Scientist: The residue that stands out at this site is a valine in one of the target's strands, with several of the nanobody's loops gathered around it. The target is a DUF4625 domain-containing protein from Bacteroidota, possibly just one domain of it.

The target sequence is: MKKLLLFIFVLGAVNMACTDRDDDPTAVNIRIKNSSTIQFDEVVVGDEEHLYEDLAQDSFSEYKEYEMAYRYAYIRITSGEESFVLQPIDFVGEEELPFGLYTYDLNLTEEGEVTLEFVID

The starting nanobody is: QVQLQESGGGLVQAGGSLRLSCAASGGTSNLLVMAWFRQAPGKAREFAAGILIRDGGTDYEDSVKGRFTISRDNAKNTMYLQMNSLKPEDTAVYYCAATIFGLSVRISRDESYQYWGKGTQVTVSS

Co-folded model of the target and the binder:
Amino acid sequence: MKKLLLFIFVLGAVNMACTDRDDDPTAVNIRIKNSSTIQFDEVVVGDEEHLYEDLAQDSFSEYKEYEMAYRYAYIRITSGEESFVLQPIDFVGEEELPFGLYTYDLNLTEEGEVTLEFVID
Amino acid sequence: QVQLQESGGGLVQAGGSLRLSCAASGGTSNLLVMAWFRQAPGKAREFAAGILIRDGGTDYEDSVKGRFTISRDNAKNTMYLQMNSLKPEDTAVYYCAATIFGLSVRISRDESYQYWGKGTQVTVSS
Repeated sequence: MKKLLLFIFVLGAVNMACTDRDDDPTAVNIRIKNSSTIQFDEVVVGDEEHLYEDLAQDSFSEYKEYEMAYRYAYIRITSGEESFVLQPIDFVGEEELPFGLYTYDLNLTEEGEVTLEFVID
Repeated sequence: QVQLQESGGGLVQAGGSLRLSCAASGGTSNLLVMAWFRQAPGKAREFAAGILIRDGGTDYEDSVKGRFTISRDNAKNTMYLQMNSLKPEDTAVYYCAATIFGLSVRISRDESYQYWGKGTQVTVSS
């Protein structure tokens, strides 16, 4: 008479309990992807406190922790004898990123302009 | 509008030194990069050295590395080029250049720069 109802409750509780709380990030974590056709010897994000090194074409850096970050940032790329800079005009209207894992996906146009695609991981 | 004025050019013998200055005025609070370009007679204008305003990072063309030093006095909005061990091939008109926020900049490219000085002549005799 009521074996089916007991089985449904057990499955529902297991699914709800296991997935949401154990994986919550405790910081803003940002890595770089080099989507360009050249080696990035250095990538500075904001200031030298967030320096990424030795990023081959199509590679990712490790994550670094940020106290505060936005979907856009000051970017300086050094590759051999060349340097490329992006400074967005207006951070004032941007909201701080919540805790999580993010990628700044960097590329260069044919003219050598830096592009940044913001990715939620 | 940013306005740039160079000074410090002149005639010098090979092996000598000069210090160029570039005074910036106008809307200077949004400066991103300042640079020196040079143009020898009959040649295209070429990058010599650049400085990033935010972090003080510098970049040099290969033929001037170790001989030229770019610097900036933020209080005076003035960029300098210390030029040592000068060679006859350094003879050129030297131009100060600048660009502002909101652009993506390839530092060695003259197309990246919105504002230009009128130039100062440097002549290195053998």

Numbering runs sequentially along each chain, without an antibody scheme. How do the two fit together?

Colleague: Every structure and outcome here is a computed prediction, with no laboratory measurement behind it. Your valine is the target's Val85. The binder's CDR3 lies along that strand, with Gly102, Val105 and Ile107 making backbone hydrogen bonds to the target's Gln87, Val85 and Ser83. CDR2 covers the target's Tyr74 and Arg76, while CDR1 brings Leu32 against Val85. Each step mutates the reference, the strongest design predicted up to then, and is compared with it.

Scientist: What happens with Arg54Pro in the binder's CDR2?

Colleague: Predicted affinity falls. Arg54 hydrogen-bonds to the target's Gly46 backbone and to Gln87, and rests against Gly46 and Tyr74. The proline variant cannot be placed reliably, so its contacts are unknown. Proline has no hydrogen-bond donor and restricts the backbone, and either could matter. The starting design remains the reference.

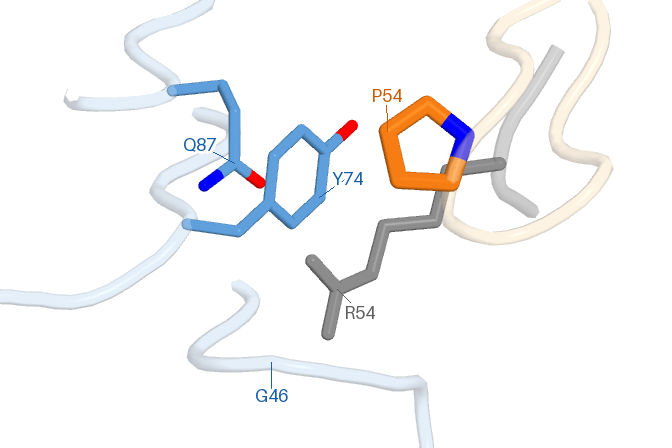
Arg54Pro near the target's Gly46, Tyr74 and Gln87, with the old side chain in gray, the new one in orange and target residues in blue. Each close-up shows one of several predicted models, with close polar atoms joined by dashes; the text counts only contacts that most of the models share.

Scientist: What about Phe101Lys together with Val105Ala, both in CDR3?

Colleague: The pair raises predicted affinity and becomes the reference. Lys101 lies against the target's Gln87 as the phenylalanine does, and Ala105 keeps the backbone hydrogen bond to Val85, which needs no particular side chain. These unchanged contacts don't explain the gain, and neither mutation can be credited alone.

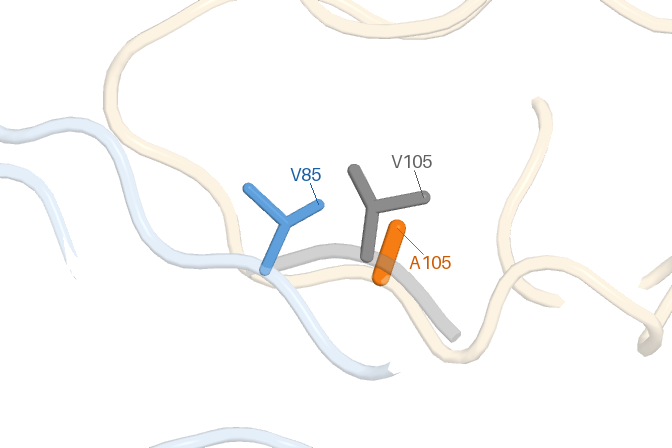
Val105Ala beside the target's Val85.

Scientist: And Ala105Phe at that same position?

Colleague: Predicted affinity falls steeply, so alanine stays. Ala105 pairs with the target's Val85 through its backbone, whereas the phenylalanine version has no trustworthy bound structure. Since valine and alanine both allow the pairing, I infer that a large ring is hard to fit while the strands stay together.

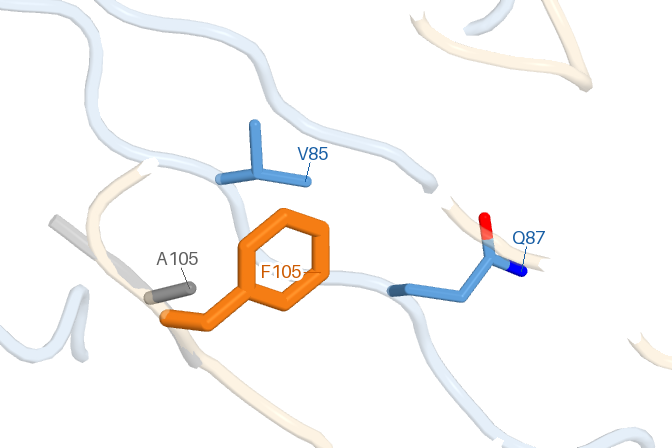
Ala105Phe with the target's Val85 and Gln87.

Scientist: How do Leu32Phe in CDR1 and Gly57Ser in CDR2 fare together?

Colleague: They leave predicted affinity essentially level. Leu32 touches the target's Val85 and Gln87, and the larger Phe32 also reaches Tyr74 and Leu86. Gly57 only grazes the target's Arg76, while Ser57 hydrogen-bonds to it. Meanwhile, the binder's Asp55 loses its hydrogen bond to Tyr74 but escapes a possibly repulsive neighbor, the target's Glu48. Gains and losses may cancel, though the two mutations can't be separated. Neither is kept.

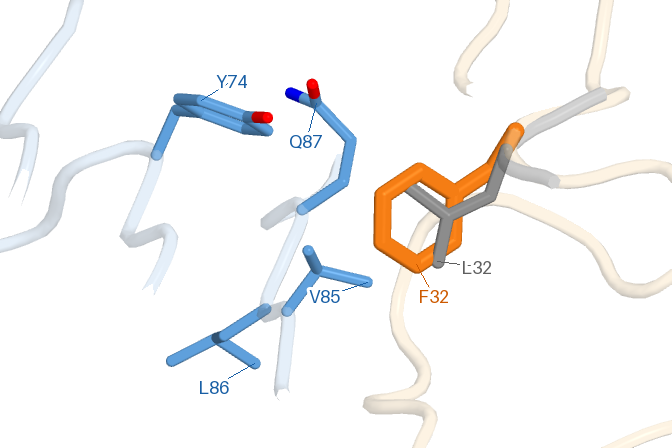
Leu32Phe among the target's Tyr74, Val85, Leu86 and Gln87.

Scientist: What does Val33Ile do in CDR1?

Colleague: It makes predicted affinity fall, and the reference keeps valine. Val33 has only a glancing contact with the target's Val85, and with isoleucine the binding arrangement becomes uncertain. So faint a contact explains little. The extra carbon might disturb how the binder's own loops sit together, but that is a guess.

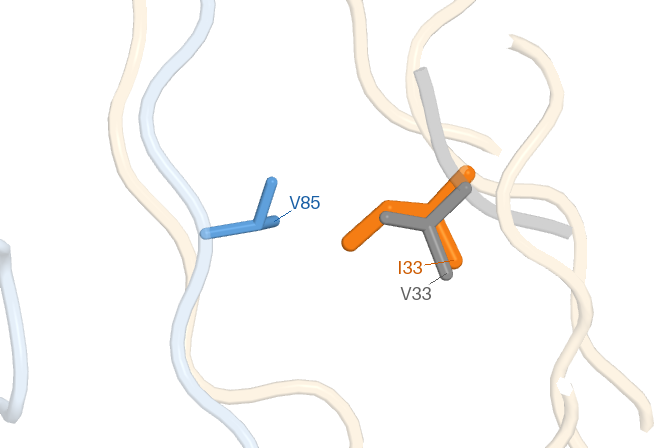
Val33Ile near the target's Val85.

Scientist: Take Arg106Tyr, in CDR3.

Colleague: There is a large fall in predicted affinity. Arg106 forms a salt bridge with the target's Glu82 and lies against both that residue and Phe84. The tyrosine variant yields no dependable complex. A ring could in principle meet Phe84, but it brings no positive charge for Glu82, so the arginine's combination of charge and flexible length probably matters. Arg106 stays.

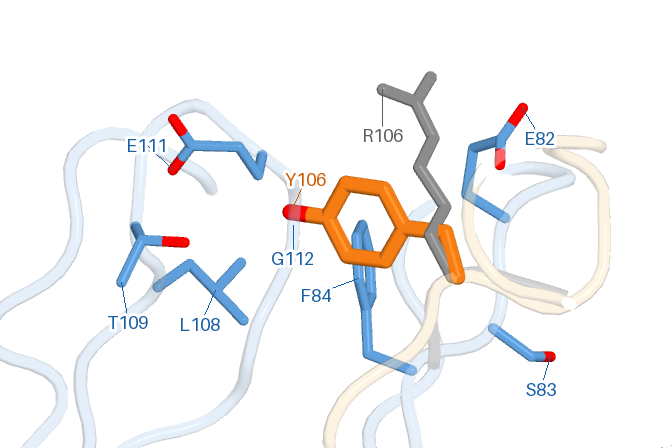
Arg106Tyr laid onto the earlier design's pose, with target residues including Glu82, Phe84, Glu111 and Gly112.

Scientist: And Ser104Thr, also in CDR3?

Colleague: Predicted affinity falls sharply, and the mutation is dropped. Ser104 hydrogen-bonds to the backbone of the target's Val85 and Val114, linking separate strands, and touches Glu113. Threonine keeps the hydroxyl, yet its position on the target is unresolved. The likely reading is a tight spot, where even an added methyl group hinders those bonds.

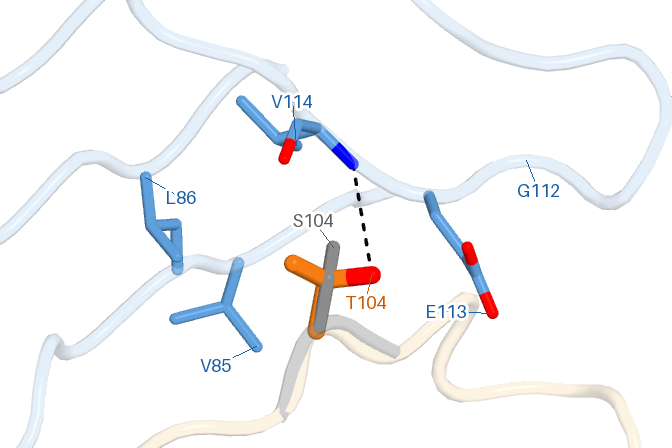
Ser104Thr with the target's Val85, Leu86, Gly112, Glu113 and Val114.

Scientist: Where does Leu52Ile in CDR2 lead?

Colleague: To a large rise in predicted affinity, and this design becomes the reference. Both side chains sit against the target's Arg76 and Val85, where a hydrocarbon suits the valine and the arginine's nonpolar stem. Elsewhere, the binder's Asp59 gains a hydrogen bond to the target's Ser83 backbone, and the binder's Asp55 is no longer near the acidic Glu48. Isoleucine branches closer to the backbone and may settle CDR2 differently, although its own contacts don't account for so large a gain.

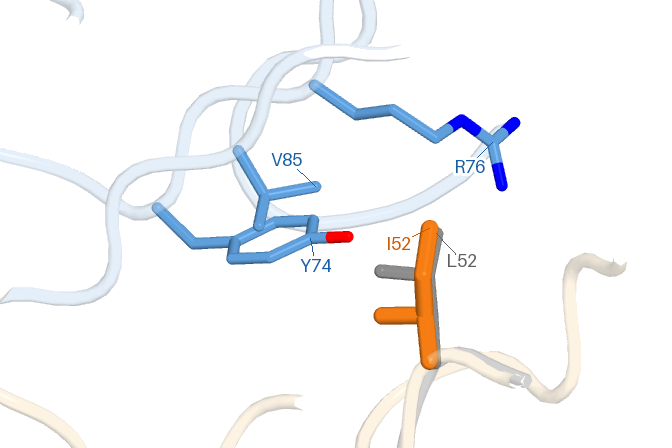
Leu52Ile with the target's Tyr74, Arg76 and Val85.

Scientist: On that reference, what comes of Arg54Ala?

Colleague: A steep fall in predicted affinity, so arginine is retained. Ala54 still touches the target's Tyr74, but the hydrogen bond to the Gly46 backbone is gone. The binder's Asp55 gains contact with Tyr74 while ending up near Glu48 again, and its Arg109 loses its close fit against the target's Glu111. This suggests that Arg54 anchors CDR2 with a long polar reach that a methyl group cannot supply.

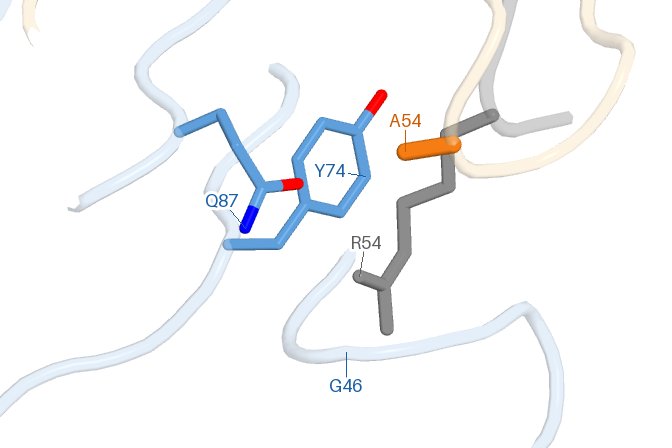
Arg54Ala with the target's Gly46, Tyr74 and Gln87.

Scientist: What is the effect of Asp59Leu, further along CDR2?

Colleague: Predicted affinity hardly moves. Asp59 hydrogen-bonds to the target's Ser83, including its backbone, whereas Leu59 simply leans against that serine. The binder's Ile107 also loses contact with Val85. Either the new nonpolar contact compensates, or those hydrogen bonds are worth little more than bonds to water. The reference keeps aspartate.

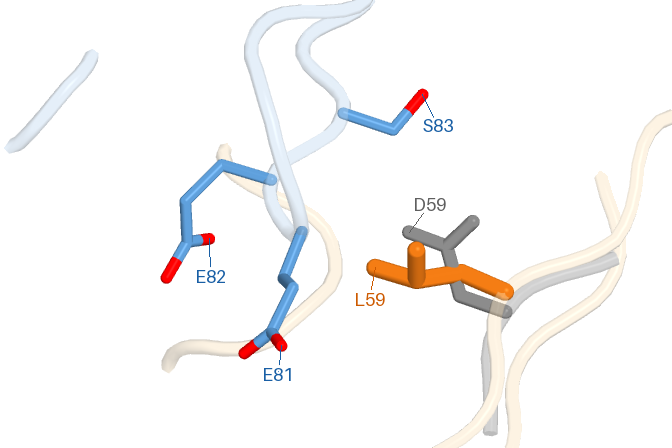
Asp59Leu beside the target's Glu81, Glu82 and Ser83.

Scientist: And Arg109Asn in CDR3?

Colleague: Predicted affinity holds about steady, and the reference is unchanged. Arg109 hydrogen-bonds to the backbone of the target's Glu111 and rests against that residue. The shorter, neutral Asn109 gives up the snug contact but keeps the hydrogen bond. Positive charge seems dispensable here, even beside a glutamate.

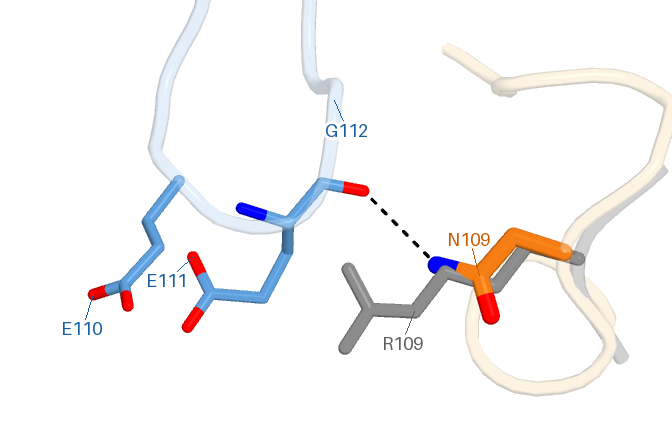
Arg109Asn near the target's Glu110, Glu111 and Gly112.

Scientist: Suppose Arg109Asn is combined with Arg54Val?

Colleague: Then predicted affinity falls, and neither is carried forward. Asn109 again bonds to the target's Glu111 backbone. Val54 touches Tyr74 and Gln87 but cannot make the arginine's hydrogen bond to Gly46. The binder's Ile52 and Asp55 gain contact with Tyr74, while Asp59 loses its bond to the Ser83 backbone. Because Arg109Asn alone makes little difference on this same reference, the valine is the probable cause.

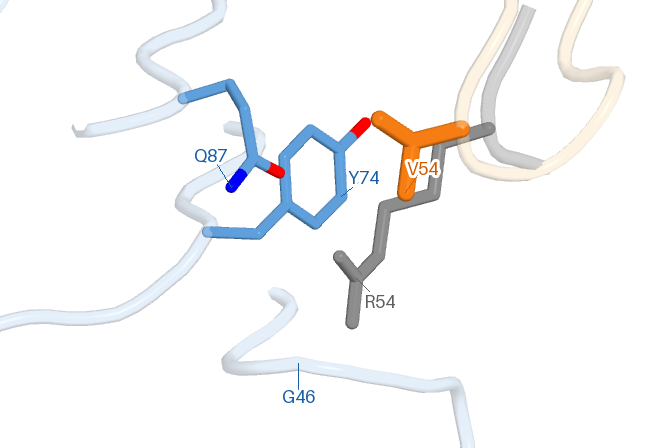
Arg54Val with the target's Gly46, Tyr74 and Gln87.

Scientist: How about Ser104Asp in CDR3?

Colleague: That brings a heavy fall in predicted affinity, so serine remains. The serine's hydrogen bonds to the target's Val85 and Val114 backbone give way to a complex too uncertain to read. Aspartate is larger, normally cannot donate a side-chain hydrogen bond, and would put negative charge near the target's Glu113. Neutral threonine also does badly, so limited room is the simplest shared explanation.

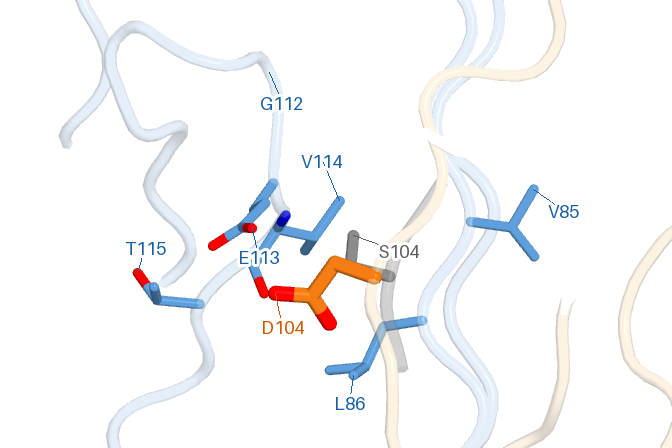
Ser104Asp with target residues including Val85, Glu113, Val114 and Thr115.

Scientist: What follows from Gly57Phe in CDR2?

Colleague: Predicted affinity rises strongly, giving a new reference. Where glycine just brushes the target's Arg76, Phe57 spreads across Arg76, Thr78 and Ser83. The binder's Ile52 and Asp55 also settle against Tyr74, although Asp59 loses its bond to the Ser83 backbone and Ile107 leaves Val85. The ring plausibly covers open surface, and aromatic faces interact well with arginine. The earlier Ser57 reaches only Arg76 with no net gain, which fits, though it comes paired with Leu32Phe.

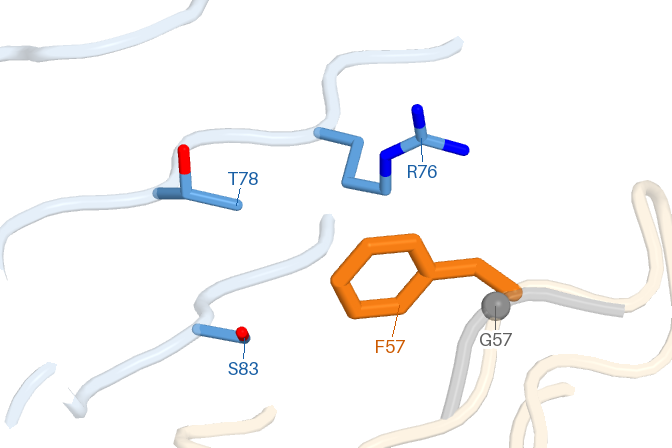
Gly57Phe against the target's Arg76, Thr78 and Ser83.

Scientist: With Phe57 in place, what does Arg54Pro do?

Colleague: Predicted affinity falls, and arginine stays. This time the complex can be read: Pro54 keeps contact with the target's Tyr74 but lacks the hydrogen bond to Gly46. The binder's Leu32 gains contact with Gln87, while Phe57 comes away from Ser83. Proline, alanine and valine all forfeit that Gly46 bond, which makes it the likeliest common cause.

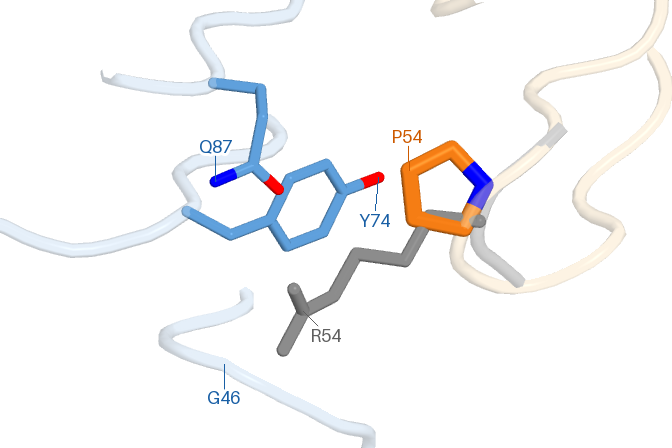
Arg54Pro with the target's Gly46, Tyr74 and Gln87.

Scientist: Which design comes out best overall?

Colleague: The one carrying Leu52Ile, Gly57Phe, Phe101Lys and Val105Ala. Its predicted affinity is far above the starting design's, and its interface is modelled with confidence.

Its sequence is: QVQLQESGGGLVQAGGSLRLSCAASGGTSNLLVMAWFRQAPGKAREFAAGIIIRDGFTDYEDSVKGRFTISRDNAKNTMYLQMNSLKPEDTAVYYCAATIKGLSARISRDESYQYWGKGTQVTVSS

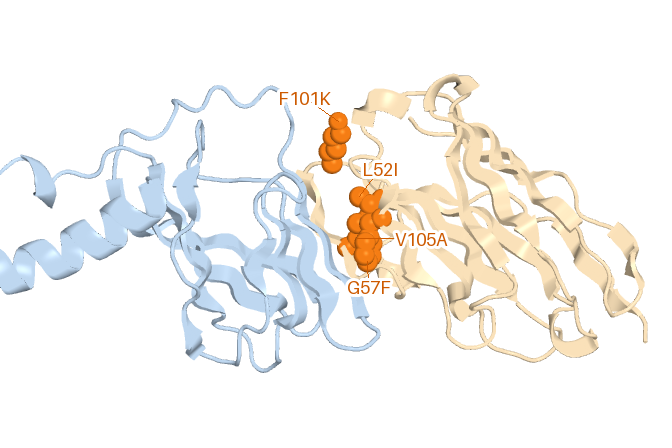
The whole final complex, with the target in pale blue, the binder in pale orange and side chains that differ from the start as orange spheres.

Scientist: So what does this target want from a binder?

Colleague: The predictions favor a CDR3 paired backbone to backbone with the target's Ser83, Val85 and Gln87. In that loop, they favor a small serine at 104 for the Val85 and Val114 backbone, a compact residue at 105, and arginine at 106 for Glu82 and Phe84. Lys101 and Ala105 are supported only as a pair.

In CDR2, they favor isoleucine at 52 against the target's Arg76 and Val85, arginine at 54 reaching Gly46, and phenylalanine at 57 over Arg76, Thr78 and Ser83. Binder positions 59 and 109 look more forgiving, with one substitute tried at each.

The changes to avoid are extra bulk at 104, a large ring at 105, isoleucine at 33, tyrosine at 106, and short nonpolar replacements for Arg54.